# Editing a minibinder against an Okeania TIGR03792 family protein

Target sequence: MIIEWLQFKIEESLKEKFLQKDREIWTSFLALQMGFLKKEVWLDSYRGNEVIIVVYWESREQWKSMSQVLLQETESKFREVLGMENYSLLDSREYEVEVTYPHGPHLLSV

Starting binder: QNAERRVPLSPRERSLVRRAREAARDYLAGGLDPEEADEIGDAAAEHLDELLRRLALSEEELDQIESRLQYIIRRLRAAQ

Predicted complex (target, then binder):
């Protein structure tokens, strides 16, 4: 399992719009991609203008096999709606999950 | 504006859009309330519809989309 970690700085008055458009444009697209497992959106408890987006993938191979054309079209739509001046990617990281300690079997059956 | 494909979507493409709505809605429903799940399903359908109208996707690309949707639907049925 591989984790894509993205740190965004967002114009604070547009944070709600960012979250809404991220759901409508990116999450809806990612939900249909081979190897997508889940997505989390982390809100900083103190810095209201920062958002962390975390995407869980079955494998790096599946994550990197996504159509570049579809990715570019999706990104272009998001940039057009938000405006490029209103958010920025501060950092991007990748993590391999070494181990997961599940809370119980019912969490694995969804 | 007029860069989009002017021909109606094929029966296969329309079926993919309908299944995309259902699959995205149901796949994410466990983590969302019903209204949010419906919004995600609608957004996925609109996004795929727009991509199909703007881009001449290859049969291989359509096969990959269909395979993902079939996988999601099978997983959801097994979890019932």
């Amino acid at each position: 399992m591989i984790i894509e970690w993205l740190q965004f700085k967002i114009e604070e008055s547009l944070k709600e719009k960012f979250l809404q458009k991220d759901r409508e444009i990116w999450t809806s697209f990612l939900a249909l991609q081979m190897g997508f497992l889940k997505k989390e959106v982390w809100l900083d408890s103190y810095r209201g203008n920062e958002v962390i987006i975390v995407v869980y993938w079955e494998s790096r191979e599946q994550w990197k096999s996504m159509s570049q054309v579809l990715l570019q079209e999706t990104e272009s739509k998001f940039r057009e709606v938000l405006g490029m001046e209103n958010y920025s990617l501060l950092d991007s990281r990748e993590y391999e999950v070494e181990v997961t300690y599940p809370h119980g079997p019912h969490l694995l059956s969804v | 504006q007029n860069a989009e494909r002017r021909v109606p979507l094929s029966p296969r493409e329309r079926s993919l859009v309908r299944r995309a709505r259902e699959a995205a809605r149901d796949y994410l429903a466990g983590g969302l309330d019903p209204e949010e799940a419906d919004e995600i399903g609608d957004a996925a359908a609109e996004h795929l519809d727009e991509l199909l109208r703007r881009l001449a996707l290859s049969e291989e690309e359509l096969d990959q989309i269909e395979s993902r949707l079939q996988y999601i639907i099978r997983r959801l049925r097994a979890a019932q």

The target was a TIGR03792 family protein from Okeania, or possibly one domain of it. The site comprised a helical stretch from Arg23 to Leu32, the following loop from Gln33 to Phe36, strand residue Leu37, a second helical stretch from Val69 to Lys77, and nearby loop residues. The binder had 80 residues and three helices.

Every effect on binding described here came from computation, as did every structure, and none was measured.

## Step 1: L28N and R68I

Binder Leu28 rested against target Thr27 and Ala31. Binder Arg68 lay along target Leu32, Gln33 and Met34 and hydrogen-bonded to the backbone of Gln33 and Phe36.

Together, L28N and R68I were a predicted loss for binding and were dropped. The variant could not be placed reliably on the target. Losing either a nonpolar contact or the arginine's hydrogen bonds could have been responsible.

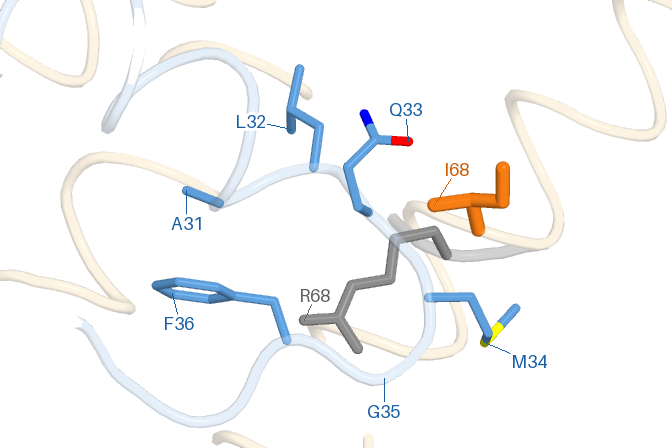
R68I beside target Ala31 to Phe36, with the old side chain in gray, the new one in orange and target residues in blue. Throughout, dashed lines are the polar contacts of just the one model drawn; a bond that most other predictions lack is treated as absent in the text.

## Step 2: A43S and R54P

In the binder's second helix, Ala43 contacted target Glu24, and Arg54 formed a salt bridge with target Glu73.

With A43S and R54P in place, the binder was predicted to underperform the best design so far, and neither was kept. No dependable pose emerged. Proline cannot form a salt bridge and tends to disrupt helices, but the serine may also have contributed.

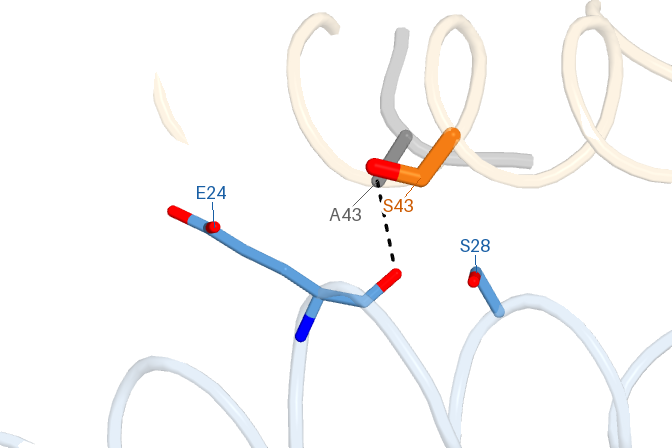
A43S with target Glu24 and Ser28.

## Step 3: A24G

Ala24, in the binder's first helix, only grazed target Leu32.

For the A24G variant, modelled binding deteriorated, and alanine stayed. The binder's placement became uncertain. So faint a contact hardly explains this, though glycine's flexibility may have destabilized the helix at this spot.

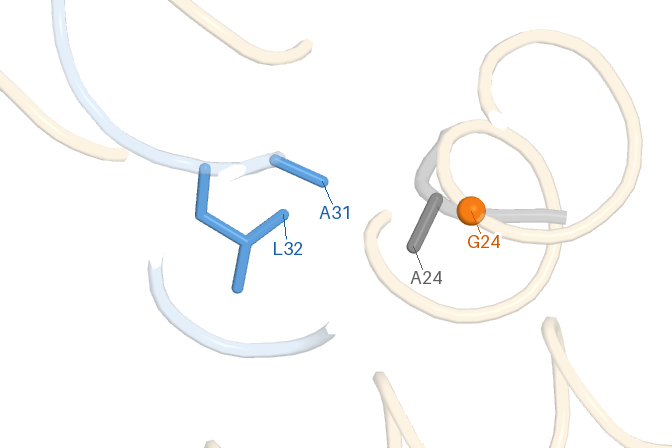
A24G with target Ala31 and Leu32.

## Step 4: A20G and I72L

Binder Ala20, in the first helix, and Ile72, in the third, each brushed target Leu32.

Compared with the best design so far, the binder carrying A20G and I72L showed essentially no change in predicted affinity, and the pair was set aside. Neither new residue held a lasting target contact, and binder Arg68 lost its packing against target Gln33. The edits could have been individually harmless or could have offset each other.

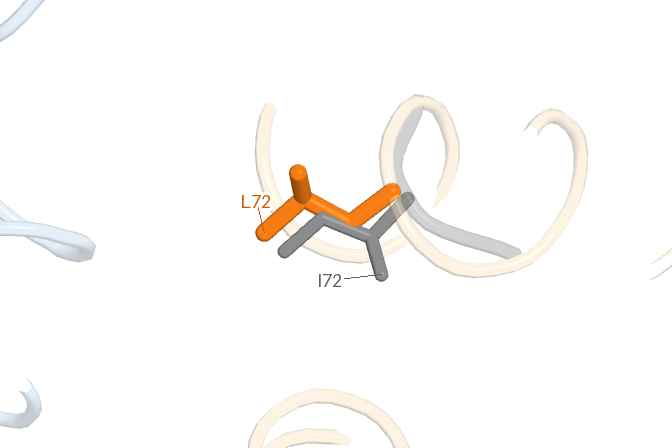
I72L, with the old binder laid onto the new pose and no target residue near enough to draw.

## Step 5: E39I

Glu39, in the binder's second helix, had no consistent contact with the target.

E39I appeared to have no effect on computed binding and was not retained. The isoleucine just reached target Glu24, probably burying too little surface to matter.

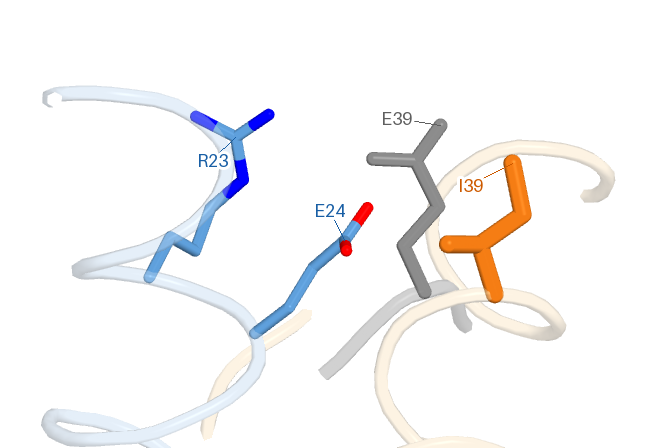
E39I with target Arg23 and Glu24.

## Step 6: L28E and H47Y

Binder Leu28 sat against target Thr27 and Ala31. His47, in the binder's second helix, contacted target Phe29 and Thr74 and hydrogen-bonded to the threonine.

When L28E and H47Y were introduced, the modelled complex was weaker, and the pair was discarded. There was no trustworthy pose to inspect. A charge in the leucine's largely nonpolar setting could have been costly, but this step did not separate the edits.

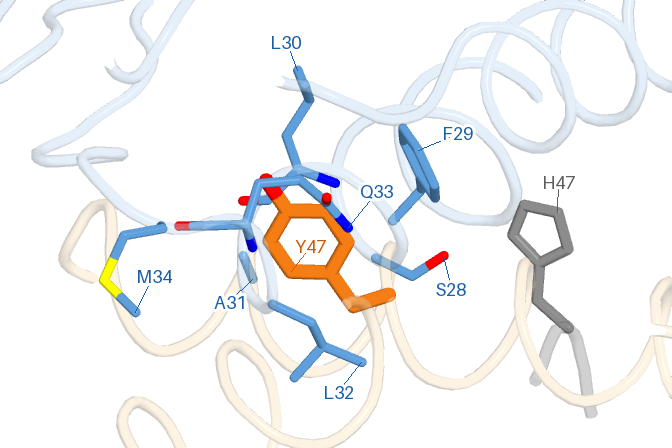
H47Y, with the variant laid onto the earlier design's pose, beside target Ser28 to Met34.

## Step 7: A79I

Ala79, near the end of the binder's third helix, made glancing contact with target Val110.

A79I was predicted to be binding-neutral and was not adopted. The larger side chain found no steady partner, suggesting that this position was peripheral.

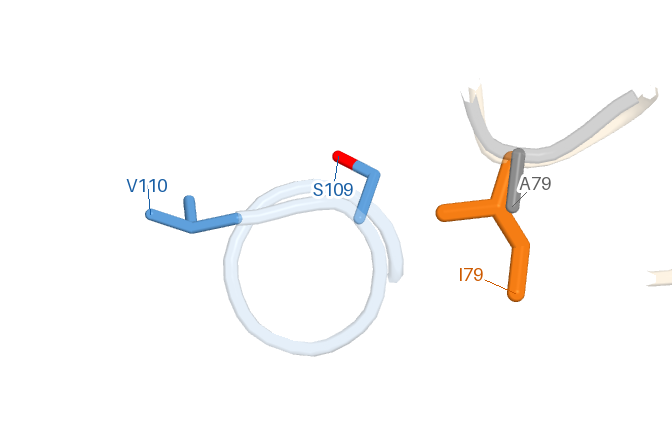
A79I with target Ser109 and Val110.

## Step 8: A44L

Ala44, in the binder's second helix, sat directly against target Ser28.

With A44L in place, the binder was expected to bind less well than the best design so far, so alanine remained. No reliable bound arrangement was found. The helices probably approached too closely here to accommodate leucine.

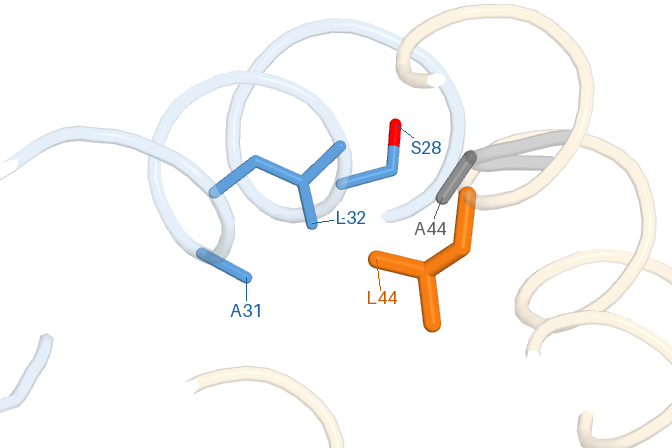
A44L with target Ser28, Ala31 and Leu32.

## Step 9: R68F

Binder Arg68 ran along target Leu32 to Met34, hydrogen-bonding to the loop's backbone.

For the R68F variant, predicted binding worsened, and the edit was rejected. Its position on the target was unresolved. Phenylalanine offers bulk but no side-chain donor for backbone carbonyls, which suggests that the loop needed the arginine's polar tip.

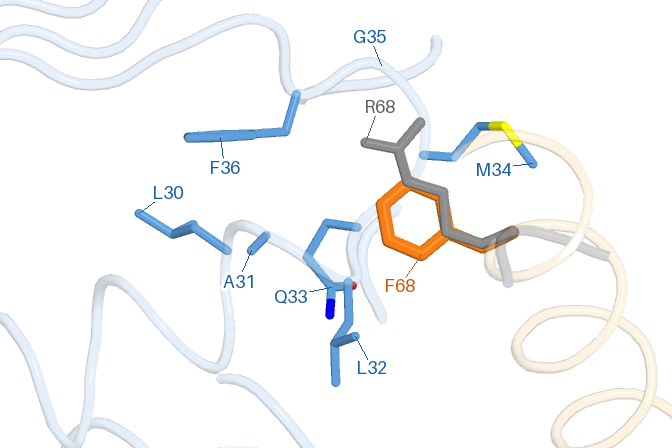
R68F with target Leu30 to Phe36.

## Step 10: L32A and A56T

The binder's own Leu32 and Ala56 lay in loops, neither in steady contact with the target.

Relative to the best design so far, the binder carrying L32A and A56T showed about the same computed affinity, and neither edit went forward. The new residues also stayed clear of the target, the likely reason so little changed.

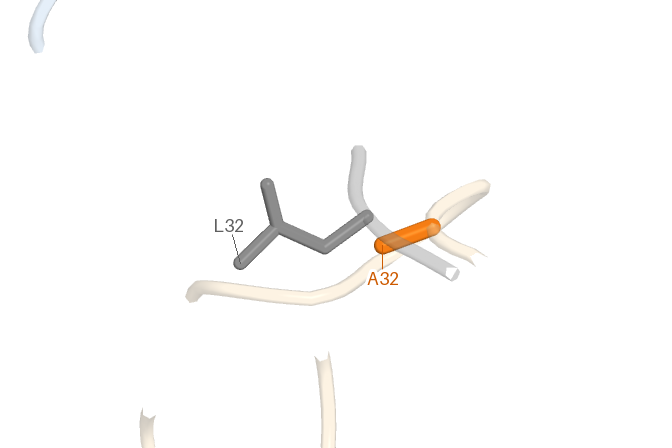
Binder edit L32A, with no target residue close enough to draw.

## Step 11: A43S and H47S

Binder Ala43 leaned on target Glu24, while binder His47 spanned target Phe29 and Thr74.

A43S with H47S appeared to impair modelled binding, and both were dropped. The variant had no convincing pose. A serine at 47 was probably too short to bridge the target helices, although A43S, never tried alone, could share the blame.

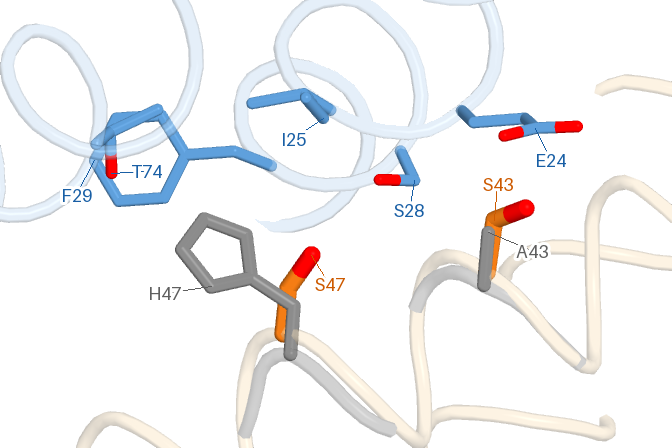
H47S and A43S, with the variant laid onto the earlier design's pose, near target Glu24, Ile25, Ser28, Phe29 and Thr74.

## Step 12: E50Y

Glu50, in the binder's second helix, formed a salt bridge with target Lys77.

When E50Y was introduced, the predicted complex was far tighter, and this became the best design so far. Tyr50 hydrogen-bonded to target Glu73 and lay against both Glu73 and Lys77. Binder Arg54 also gained packing against target Glu73, and binder Leu57 against target Leu70. Exposed salt bridges often contribute little because water competes for the charges. The ring probably did more by covering the hydrocarbon stems of these charged residues while still offering a polar group.

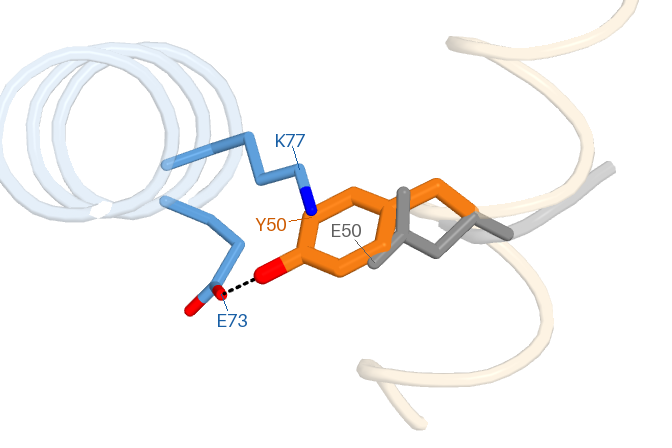
E50Y with target Glu73 and Lys77.

## Step 13: A20G

In the design now carrying Tyr50, binder Ala20 lightly touched target Leu32.

A20G was a predicted gain for binding and was carried forward. Glycine made similarly marginal contact, so the contacts did not explain the improvement. The neutral result in step 4 had come with I72L present and Tyr50 absent, and either difference could have mattered.

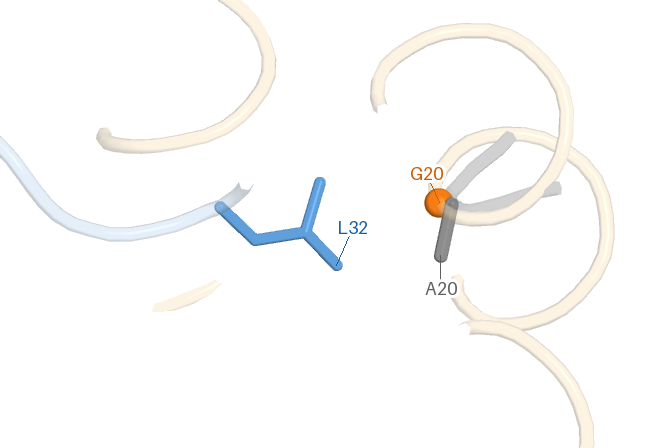
A20G with target Leu32.

## Step 14: H47Y and Y71E

Binder His47 still contacted target Phe29 and hydrogen-bonded to Thr74. Tyr71, in the binder's third helix, rested on target Met34 and hydrogen-bonded to target Glu58.

With H47Y and Y71E in place, the binder was predicted to outbind the best design so far, and both were kept. Tyr47 preserved the histidine's interactions and also reached target Ile25, while Glu71 retained only the Met34 contact. The backbone of binder Ala44 gained a hydrogen bond to target Ser28. Binder Leu48 settled against target Leu32 as binder Ala24, Leu69 and Ile72 eased away from it.

The larger ring may have filled the space between the target helices better, though neither edit was isolated. Because tyrosine was acceptable here, L28E became the likelier culprit in step 6.

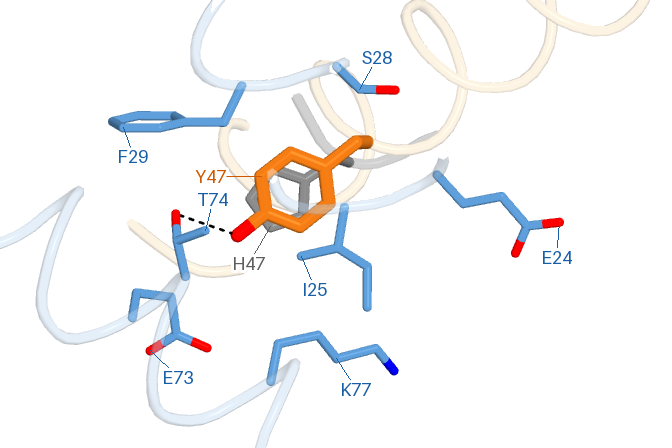
H47Y amid target residues including Ile25, Ser28, Phe29 and Thr74.

## Step 15: L28F

Leu28, in the binder's first helix, was nestled against target Thr27 and Ala31.

For the L28F variant, computed binding declined, and leucine stayed. The ring kept contact with target Ala31 but exchanged Thr27 for Phe36. Nonpolar character alone was apparently insufficient, and leucine's shape probably suited this patch better.

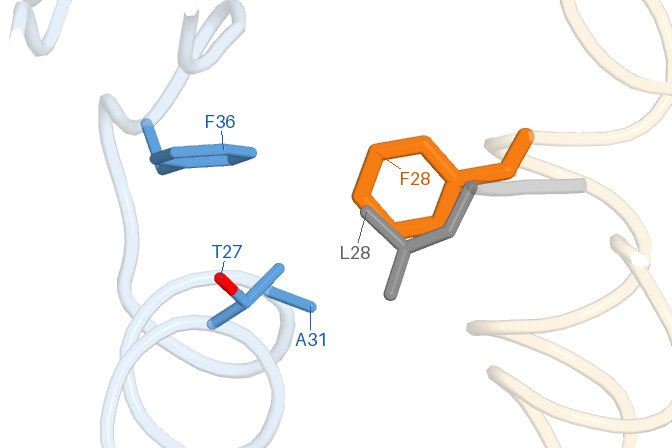
L28F with target Thr27, Ala31 and Phe36.

## Step 16: R68N

Binder Arg68 now hydrogen-bonded to the backbone of target Ala31, Gln33 and Phe36 while lying across Leu32 to Met34.

Compared with the best design so far, the binder carrying R68N showed a loss of predicted affinity and was discarded. Asn68 only skimmed those last residues, and the hydrogen bonds disappeared. Binder Ala43 also lost its packing against target Glu24, and binder Ala44 its hydrogen bond to target Ser28. New contacts from binder Ile65 to target Leu70, and from binder Leu69 and Ile72 to target Leu32, did not compensate. Asparagine can donate hydrogen bonds but probably lacked the reach.

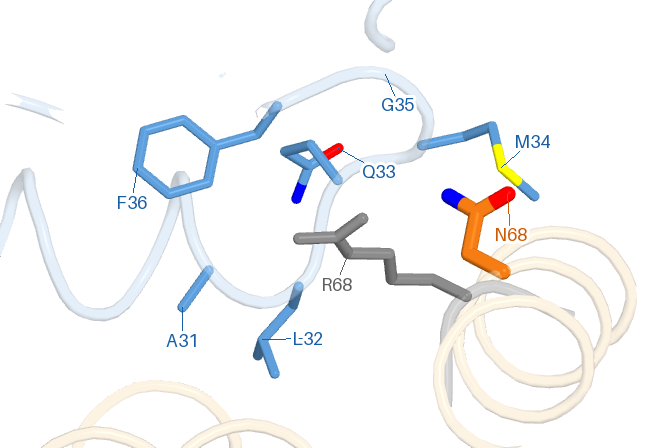
R68N with target Ala31 to Phe36.

## Step 17: I40V and L69K

Binder Ile40, in the second helix, by now only grazed target Arg23. Binder Leu69, in the third, was similarly marginal to target Leu32.

I40V with L69K appeared to impair modelled binding severely, and neither was kept. Both faint contacts persisted, while binder Tyr47 gained packing against target Ser28 and binder Leu51 lost it against target Phe29. These shifts hardly explain so large a drop. Lysine may have disturbed the binder's nonpolar core, but the edits were not separated.

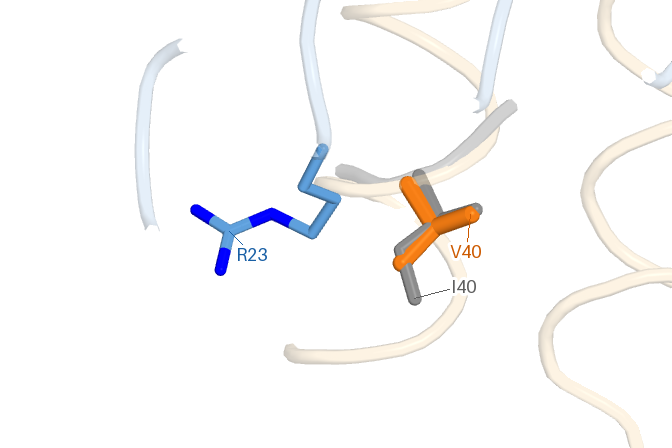
I40V with target Arg23.

## The final design and what the target favors

The best design overall came from step 14 and carried A20G, H47Y, E50Y and Y71E. It was predicted to bind far better than the start, with a confidently modelled interface.

Final binder: QNAERRVPLSPRERSLVRRGREAARDYLAGGLDPEEADEIGDAAAEYLDYLLRRLALSEEELDQIESRLQEIIRRLRAAQ

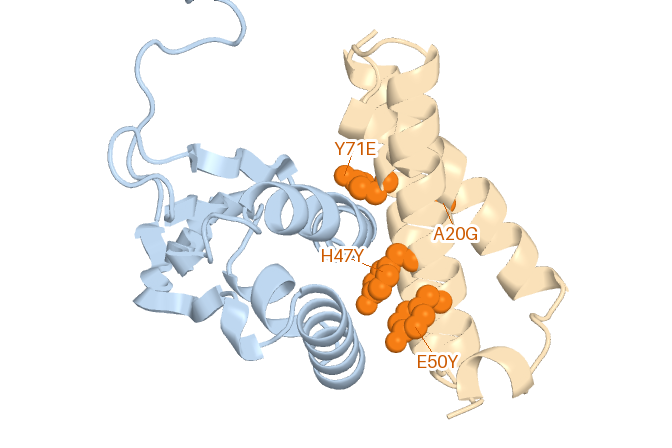
The final complex, with the target in pale blue, the binder in pale orange and side chains that differ from the start as orange spheres.

Against the target's helices, the predictions favored aromatic side chains that could also hydrogen-bond. The clearest case was binder Tyr50 over target Glu73 and Lys77. Binder Tyr47, accepted together with Glu71, linked target Ile25 and Phe29 to Thr74. Nearby, binder Leu51, Arg54 and Leu55 surrounded target Glu73.

At the target's loop, the predictions favored a long hydrogen-bond donor, arginine, at binder position 68. Binder Tyr27 lay against target Phe36 and Leu37, and binder Arg75 paired with target Glu58, though neither was varied. Elsewhere on the binder, the preferences were leucine at 28, small alanines at 24 and 44 and, alongside Tyr50, glycine at 20.

The predictions argued against replacing binder Arg68, adding bulk at 28 or 44, or placing glycine at 24. Serine at 47, proline at 54 and charge at 28 or 69 were also suspect, although each was seen only in a pair. Edits at the binder's outlying positions 32, 39, 56 and 79 offered no predicted benefit.